# Varying an antibody Fv against a bacterial cupin

The target is a bacterial cupin, or possibly one domain of it, from a family known for its β-barrel fold.

Target sequence: MATHFTVPHAHFTTGMSVYPVGEGAPMHKHNCDEQVTLLEGTGECEIGGVITPLAYLDSTYIPAGIFHCFRNMGTTPMRILWVYDTVRVTRTFAADGIEVEHLSPADLMGNALSQ

Starting Fv: VH: QVQLQQSGADLVRPGASVKLSCTASGFTYTPSMIHWVKQRPEQGLEWIGRIITKSGVTKYAPKFQDKATLTADTSSNTAYLQLSSLTSEDTAVYYCGRGHSLQSWGQGTTLTVSS VL: DIVMTQSQKLMSTSVGDRVSITCKASQIVGFILAWYQQKPGQSPKPLIYLADQRYTGVPDRFTGSGSGTDFTLTINNVQSDDLADYFCLQDVKYPWTFGAGTKLELK

A model of the two together, with the target as the first chain:
């Protein structure tokens, strides 16, 4: 589940996602820089081939064009806060190589299929 | 950094069961997901399945569904592959691997099934 | 199941050559394609992930390319230490499947 927060004339995009155990953000990349902060539970991320565990308030920096994913490998729900440094965000999923607009129907479908 | 140490070579009789082990060392971090792979010269590499270590949730390749059982003990950082009703077709080297993309591999365990 | 085909089972080469090893998937795997090196008596060594990304410590003479269904591992300036089996893996869809491998040997 994703929640998107928008302020008129903002220069960035932010929101939150909650993932059940065993789920997460599938392997993808985006056209902009991203920061992700863990707000609830535990998890792990893979960025540039390196797997790193995440605990409360751990934050990651993800440069544009770098494939990454987040997974809930714990026992409770995982909540993450994400911030993209632009307002027009696109995502490219590794599983099919297709670039889509963030939160478009195609983006939501791609995220679900990678579950 | 993280090293996967597998149990030693084993010689067993047909019809028996065997339990192979894979222990993570080098950090206090327990690998979140362990995969198992079978290798035979004529059949190459075959993915057996994987386990999410904290939850015990498994996935198996269909051909191993009735042959293999994956378990994990997080207190000892050890994952196990149990093989049942052994036949000569189970003679192989068995590898464990870490991560979503087999980023690290154990040294392998040679299993010989012989009468 | 996704079938991974490496059409060349054996390739003969000389030190200093450039060789290309191919891998073809029976279904679209996007960029989720890995390459491994294996020497006799050893476990596989990871080389490439996500089709074209080298793991840390892998020499830059190893290059991955391709997407979708057609992939290539290129070894520039082959060294004697590069003589091994090479195989691909798709990890997009369970069951994960490997190519049958390509053995690289000296002429």
């Amino acid at each position: 589940m994703a929640t998107h927060f928008t302020v008129p004339h903002a220069h960035f995009t932010t929101g939150m996602s909650v993932y059940p155990v065993g789920e997460g953000a599938p392997m993808h990349k985006h056209n902009c820089d991203e920061q992700v902060t863990l707000l609830e539970g535990t998890g792990e991320c893979e960025i540039g081939g390196v797997i790193t565990p995440l605990a409360y308030l751990d934050s990651t920096y993800i440069p544009a064009g770098i494939f990454h994913c987040f997974r809930n490998m714990g026992t409770t729900p995982m909540r993450i806060l994400w911030v993209y440094d632009t307002v027009r965000v696109t995502r490219t999923f590794a599983a099919d190589g297709i670039e889509v607009e963030h939160l478009s129907p195609a983006d939501l479908m791609g995220n679900a299929l990678s579950q | 950094q993280v090293q996967l140490q597998q149990s030693g070579a084993d010689l067993v009789r047909p019809g028996a069961s065997v339990k192979l082990s894979c222990t993570a060392s080098g950090f206090t971090y327990t690998p979140s997901m362990i995969h198992w792979v079978k290798q035979r010269p004529e059949q190459g590499l075959e993915w057996i399945g994987r386990i999410i270590t904290k939850s015990g949730v498994t996935k198996y390749a269909p051909k191993f569904q009735d042959k293999a059982t994956l378990t994990a003990d997080t207190s000892s950082n050890t994952a196990y592959l149990q093989l049942s009703s052994l036949t000569s077709e189970d003679t192989a080297v068995y590898y464990c691997g870490r991560g979503h993309s087999l980023q690290s591999w154990g040294q392998g365990t040679t299993l010989t099934v012989s009468s | 199941d996704i079938v991974m085909t490496q059409s060349q089972k054996l390739m003969s080469t000389s030190v200093g050559d450039r060789v290309s090893i191919t891998c073809k998937a029976s279904q679209i795997v996007g960029f989720i394609l890995a390459w491994y090196q294996q020497k006799p008596g050893q476990s596989p060594k990871p080389l490439i992930y996500l089709a074209d990304q080298r793991y840390t410590g892998v020499p830059d003479r190893f290059t991955g390319s391709g997407s979708g269904t057609d992939f290539t591992l290129t070894i520039n300036n082959v060294q004697s230490d590069d003589l091994a089996d090479y195989f691909c893996l798709q990890d997009v869809k369970y069951p994960w499947t490997f190519g049958a491998g390509t053995k690289l040997e000296l002429k």

The site spans strands bearing E44, E46, I51, P53, C69 and R71, and loops that include M27, G48, G49, F67, M73, A94 and A95. Antibody residues are marked HC (heavy chain) or LC (light chain) and numbered sequentially along each chain; unmarked residues are the target's.

All structures and binding effects here are model predictions, not experimental findings. Each step is compared with the baseline, the best design up to that point.

## Step 1: I to L at LC position 32

I to L at LC position 32, in CDR-L1, is predicted to improve binding. Isoleucine rests against A94 and A95, and leucine keeps that contact while also reaching M27. Branching farther from the backbone probably suits this nonpolar patch. The variant becomes the baseline.

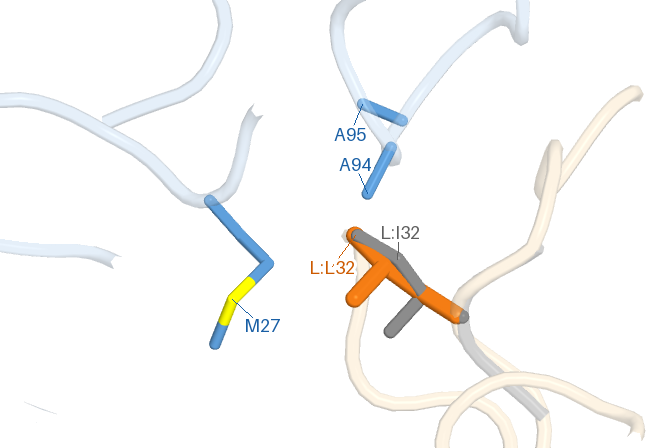
I to L at LC position 32 near M27, A94 and A95, with the old side chain gray, the new one orange and target residues blue. Each close-up shows one of several predicted models, with close polar atoms joined by dashes; the discussion ignores those that don't recur across predictions.

## Step 2: HC position 103 and LC positions 29, 49 and 92

Combining Q to W at HC position 103 with V to Y at LC position 29, Y to R at LC position 49 and V to T at LC position 92 gives a far poorer predicted binder.

In the baseline, HC Q103 hydrogen-bonds to E46 and the G49 backbone, and LC Y49 to the backbone of G48 and G49. LC V92 lies against A95, while LC V29 only grazes that loop. The variant cannot be placed reliably, so no single substitution can be blamed, and all are dropped.

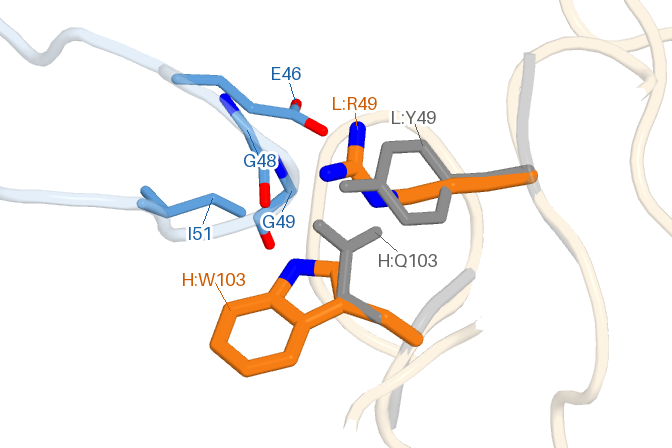
Q to W at HC position 103 and Y to R at LC position 49, overlaid on the baseline pose near E46, G48, G49 and I51.

## Step 3: G to H at LC position 30

G to H at LC position 30 is predicted to be very damaging. This CDR-L1 glycine makes a backbone-to-backbone hydrogen bond with A95, while the histidine variant has no trustworthy pose. Such a close approach may depend on glycine's small size or flexibility, and it stays.

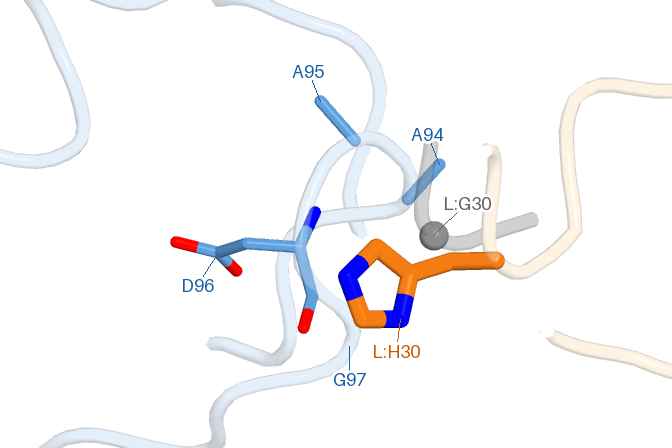
G to H at LC position 30 beside A94, A95, D96 and G97.

## Step 4: H to D at HC position 100

With H to D at HC position 100, in CDR-H3, the design is predicted to bind worse. Histidine hydrogen-bonds to E46 and sits against C69. Aspartate trades these for a salt bridge with R71, but brings its negative charge close to E46. Repulsion and lost contacts likely outweigh the new pairing, so histidine remains.

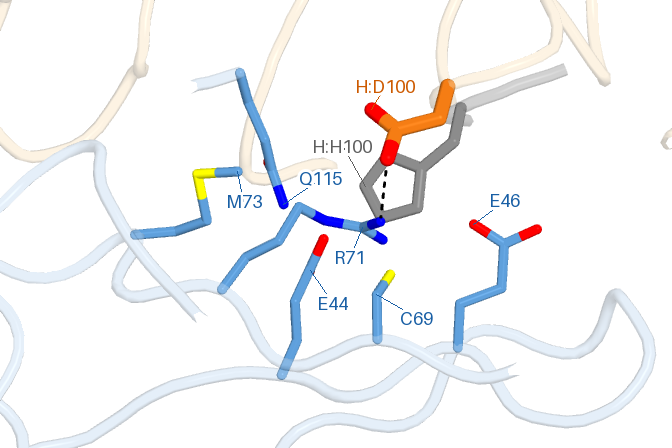
H to D at HC position 100 among E44, E46, C69 and R71.

## Step 5: HC position 57 and LC positions 49, 50 and 91

V to I at HC position 57, Y to F at LC position 49, L to V at LC position 50 and D to Y at LC position 91 are together predicted to be advantageous.

HC I57 brushes V21, where valine had no stable contact. In the framework, LC F49 still covers G48 and G49 without tyrosine's hydrogen bonds. LC V50 keeps F67 but loses M27 in this model, and LC position 91 makes no lasting target contact with either residue. HC M33 and HC R50 both come near R71, the latter pairing like charges. These contacts do not clearly explain the gain, which belongs to the whole set. All four enter the baseline.

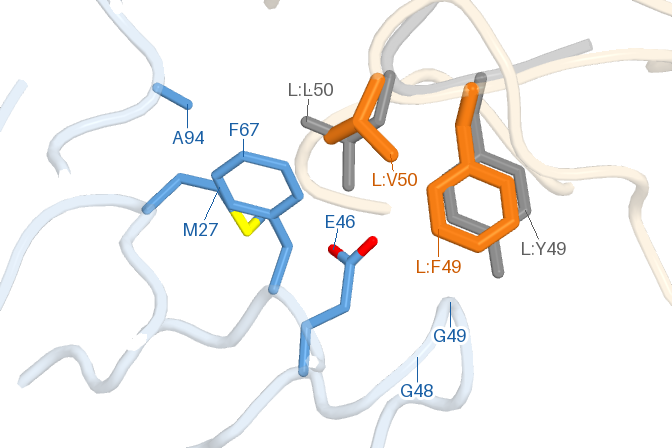
Y to F at LC position 49 and L to V at LC position 50 near M27, G48, G49 and F67.

## Step 6: S to A at HC position 32

S to A at HC position 32, in CDR-H1, yields a better predicted binder. Serine hydrogen-bonds to E44 and contacts M73, whereas alanine only skims M73. Next door, HC T30 now meets P53, and HC P31 replaces HC M33 against M73. The loop may sit more comfortably this way, making up for the lost bond. Alanine is carried forward.

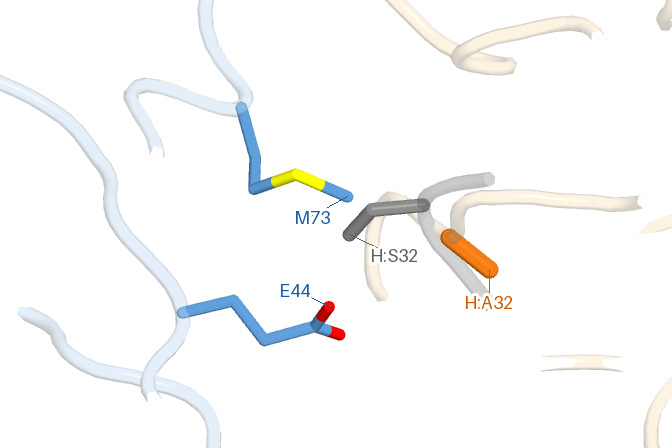
S to A at HC position 32 beside E44 and M73.

## Step 7: HC positions 33, 98, 100 and 101

A variant with M to E at HC position 33, R to V at HC position 98, H to R at HC position 100 and S to N at HC position 101 is predicted to bind worse.

HC E33 forms a salt bridge with R71, and HC N101 hydrogen-bonds to E46 and the G49 backbone. However, HC V98 loses arginine's salt bridge to E44 and its contact with I51. HC R100 gives up E46 and C69 and puts positive charge near R71. The losses plausibly dominate, though their shares are unknown. The baseline stands.

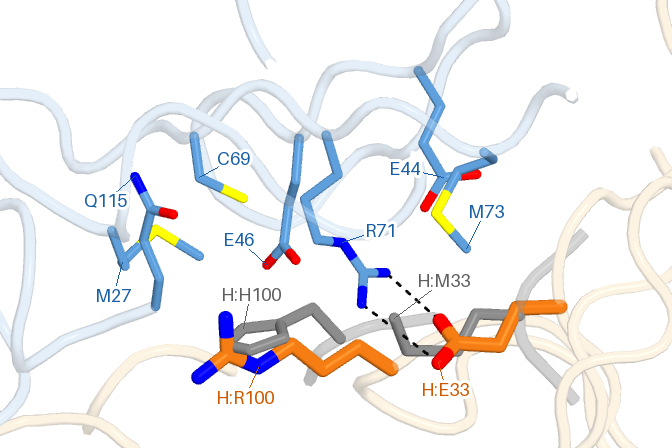
H to R at HC position 100 and M to E at HC position 33 near E46, C69, R71 and M73.

## Step 8: HC positions 98 and 103 and LC positions 49 and 50

R to F at HC position 98, Q to R at HC position 103, F to L at LC position 49 and V to I at LC position 50 are jointly predicted to impair binding severely.

The original HC residues bond to E44, E46 and G49 and lean on I51. The LC pair covers G48, G49, F67 and, in the current baseline, M27. Disturbing so much at once may be why no dependable pose emerges. None is kept.

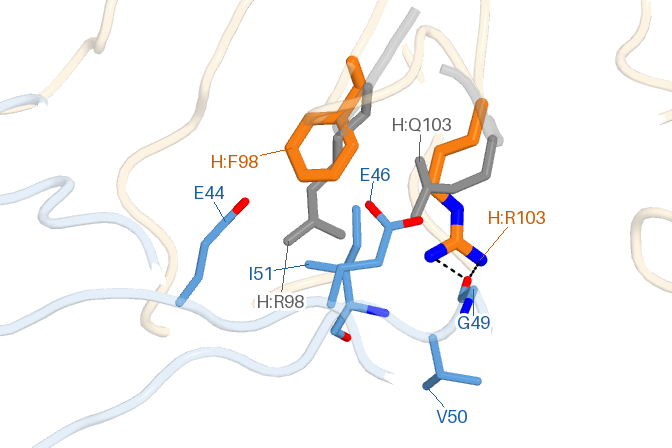
Q to R at HC position 103 and R to F at HC position 98 near E44, E46, G49 and I51.

## Step 9: T to G at HC position 30

T to G at HC position 30 is predicted to be tolerated, with binding about unchanged. Threonine touches P53 and glycine has no persistent contact, suggesting that this interaction adds little. The baseline keeps threonine.

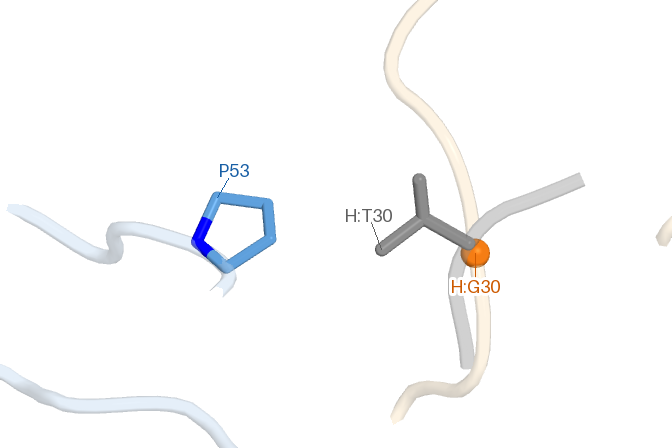
T to G at HC position 30 next to P53.

## Step 10: G to N at HC position 99

G to N at HC position 99 makes a much poorer predicted binder. This CDR-H3 glycine lies just within reach of E46 and I51. Asparagine presses against I51, while HC P31 leaves M73 and HC M33 shifts from R71 to M73. A side chain here may unsettle the neighboring loop, so glycine stays.

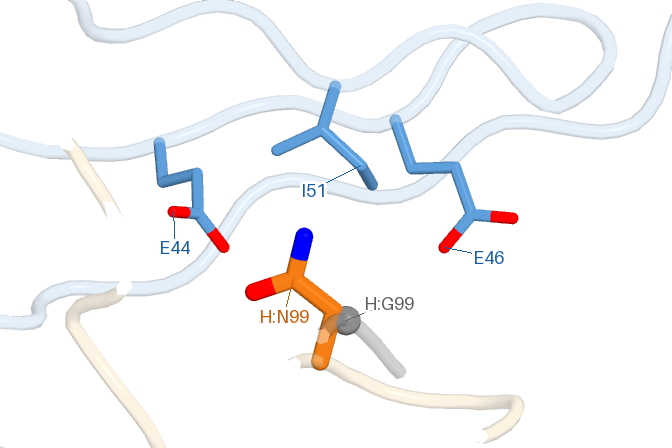
G to N at HC position 99 near E44, E46 and I51.

## Step 11: Y to N at LC position 94

Y to N at LC position 94, in CDR-L3, leaves predicted binding essentially level. Tyrosine's contact with Q115, the target's last residue, disappears, while HC H100 picks up M27. The Q115 contact appears dispensable, but with no gain, tyrosine remains.

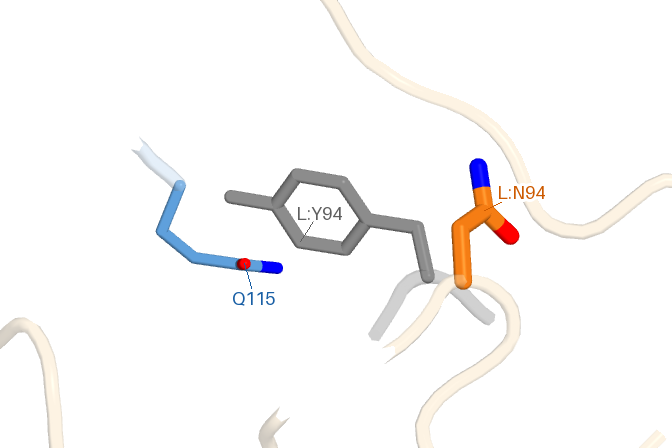
Y to N at LC position 94 beside Q115.

## Step 12: Q to E at HC position 103

Q to E at HC position 103 is predicted to be highly damaging. Glutamate still lies against I51, but loses glutamine's hydrogen bonds to E46 and the G49 backbone and sets negative charge beside E46. CDR-H1 contacts also shift. Since the side chains are similar in shape, the neutral, hydrogen-donating amide is probably what matters. Glutamine is retained.

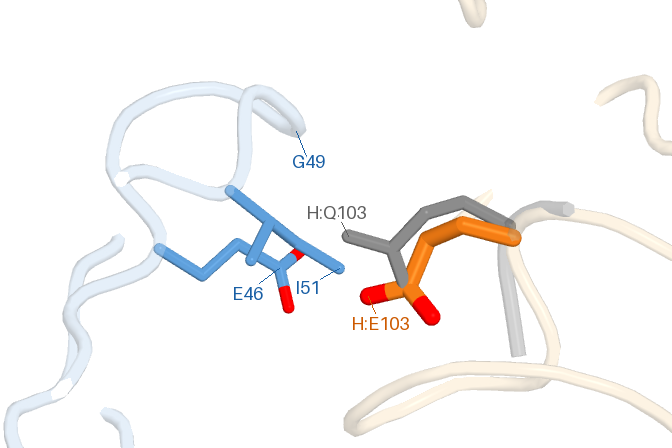
Q to E at HC position 103 near E46, G49 and I51.

## Step 13: M to E at HC position 33

On its own, M to E at HC position 33 is predicted to impair binding. Methionine rests on R71, while glutamate forms a salt bridge with it and touches M73. Meanwhile, HC T30 loses P53, HC I57 loses V21, and HC H100 loses its backbone hydrogen bond to E46. The ion pair may not repay these losses and the cost of shielding a charge from water. Methionine stays.

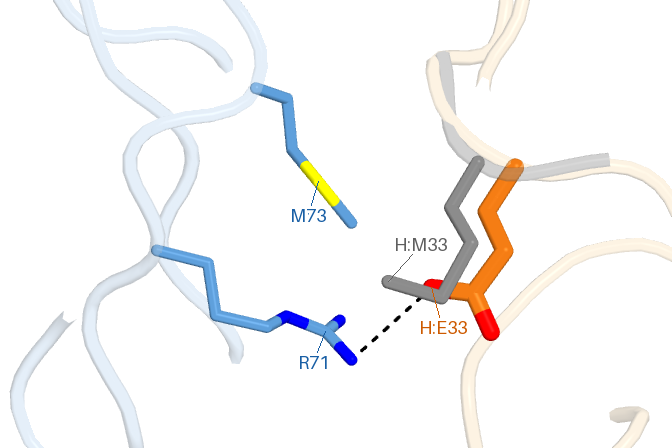
M to E at HC position 33 beside R71 and M73.

## Step 14: G to D at HC position 99

With G to D at HC position 99, the Fv is predicted to bind far worse. Aspartate contacts I51, which glycine only brushes, and brings negative charge near E44. CDR-H1 contacts rearrange too. Neutral asparagine also fares badly, so limited room or a need for glycine's flexibility is a likelier shared cause than charge. The baseline is unchanged.

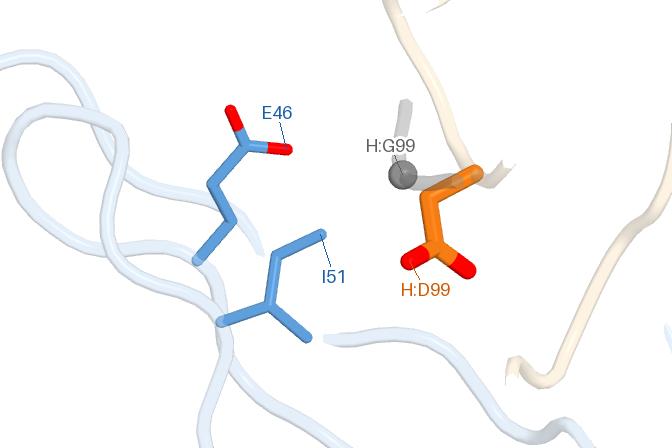
G to D at HC position 99 near E46 and I51.

## Step 15: S to F at HC position 55

S to F at HC position 55, in CDR-H2, is predicted to impair binding greatly. Serine lightly touches V21, G74 and T75, whereas phenylalanine lies firmly against M73, G74 and T75. HC S101 gains a hydrogen bond to E46, but HC Q103 loses its own, and contacts with P53 and V21 disappear. The bulky ring may nudge the heavy chain out of position. Serine is kept.

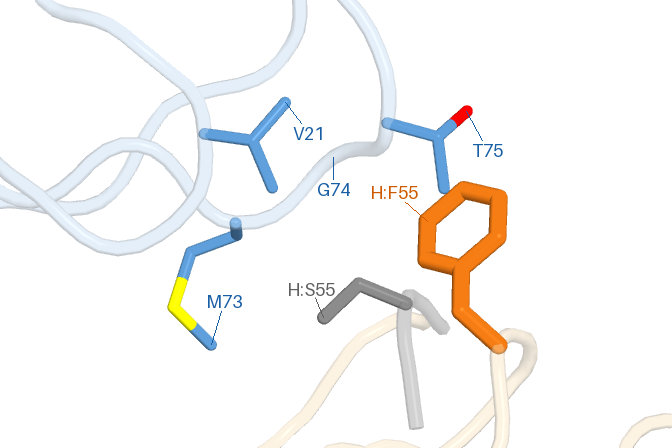
S to F at HC position 55 near V21, M73, G74 and T75.

## Step 16: S to R at HC position 101

S to R at HC position 101 produces a poorer predicted binder. Serine only grazes M27 and E46. Arginine forms a salt bridge with E46 and hydrogen-bonds to the G49 backbone, and fresh contacts appear at T75 and D96. Yet HC R98 loses its salt bridge to E44, so the new pairing may come at the expense of a more useful one. It is not adopted.

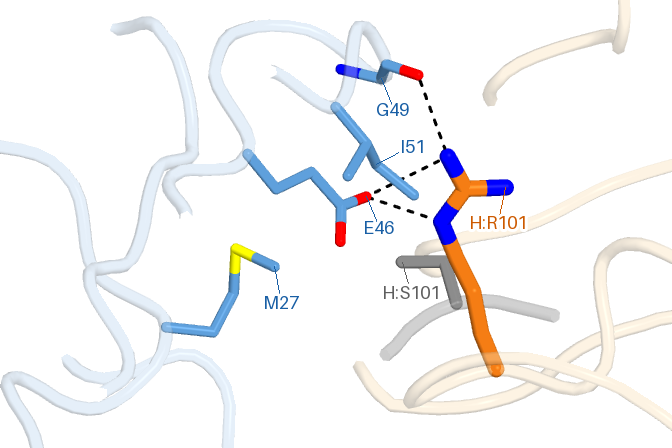
S to R at HC position 101 near M27, E46, G49 and I51.

## The resulting design

The best design is the baseline from step 6. It carries S to A at HC position 32 and V to I at HC position 57, plus I to L, Y to F, L to V and D to Y at LC positions 32, 49, 50 and 91, respectively. It is predicted to bind far better than the starting Fv, with moderate confidence in the modelled interface.

Final Fv: VH: QVQLQQSGADLVRPGASVKLSCTASGFTYTPAMIHWVKQRPEQGLEWIGRIITKSGITKYAPKFQDKATLTADTSSNTAYLQLSSLTSEDTAVYYCGRGHSLQSWGQGTTLTVSS VL: DIVMTQSQKLMSTSVGDRVSITCKASQIVGFLLAWYQQKPGQSPKPLIFVADQRYTGVPDRFTGSGSGTDFTLTINNVQSDDLADYFCLQYVKYPWTFGAGTKLELK

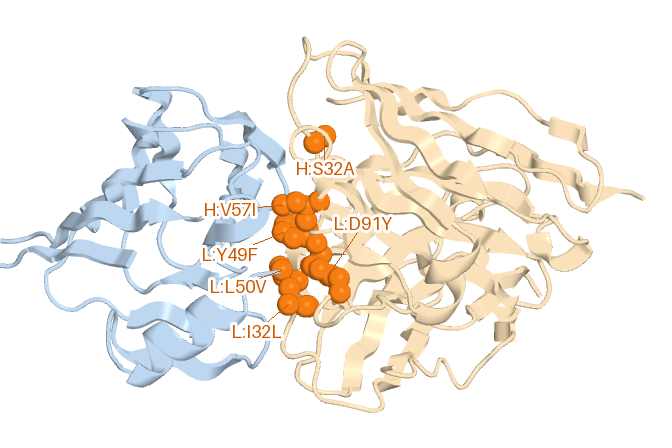
The final complex, with the target pale blue, the Fv pale orange and side chains that differ from the start as orange spheres.

## What this target wants from a binder

At the acidic strand bearing E44 and E46, the predictions favor a CDR-H3 with a neutral amide at HC position 103, histidine at HC position 100 and glycine at HC position 99. The salt bridge from HC R98 to E44 also looks useful, although that arginine is never changed alone.

On the light chain, they favor LC G30 and LC F31 bonding to the backbone of A95 and A94, with leucine at LC position 32 reaching M27. LC F49 and LC V50 provide nonpolar cover for G48, G49 and F67, though their support comes from a combined change. Around M73, small residues are preferred: alanine at HC position 32 and serine at HC position 55. The contacts from HC T30 and LC Y94 seem optional.

The predictions argue against acidic side chains near E44 or E46, replacing either glycine, and a bulky ring at HC position 55. They also caution against trading existing contacts for salt bridges, since each one introduced to R71 or E46 comes with poorer predicted binding.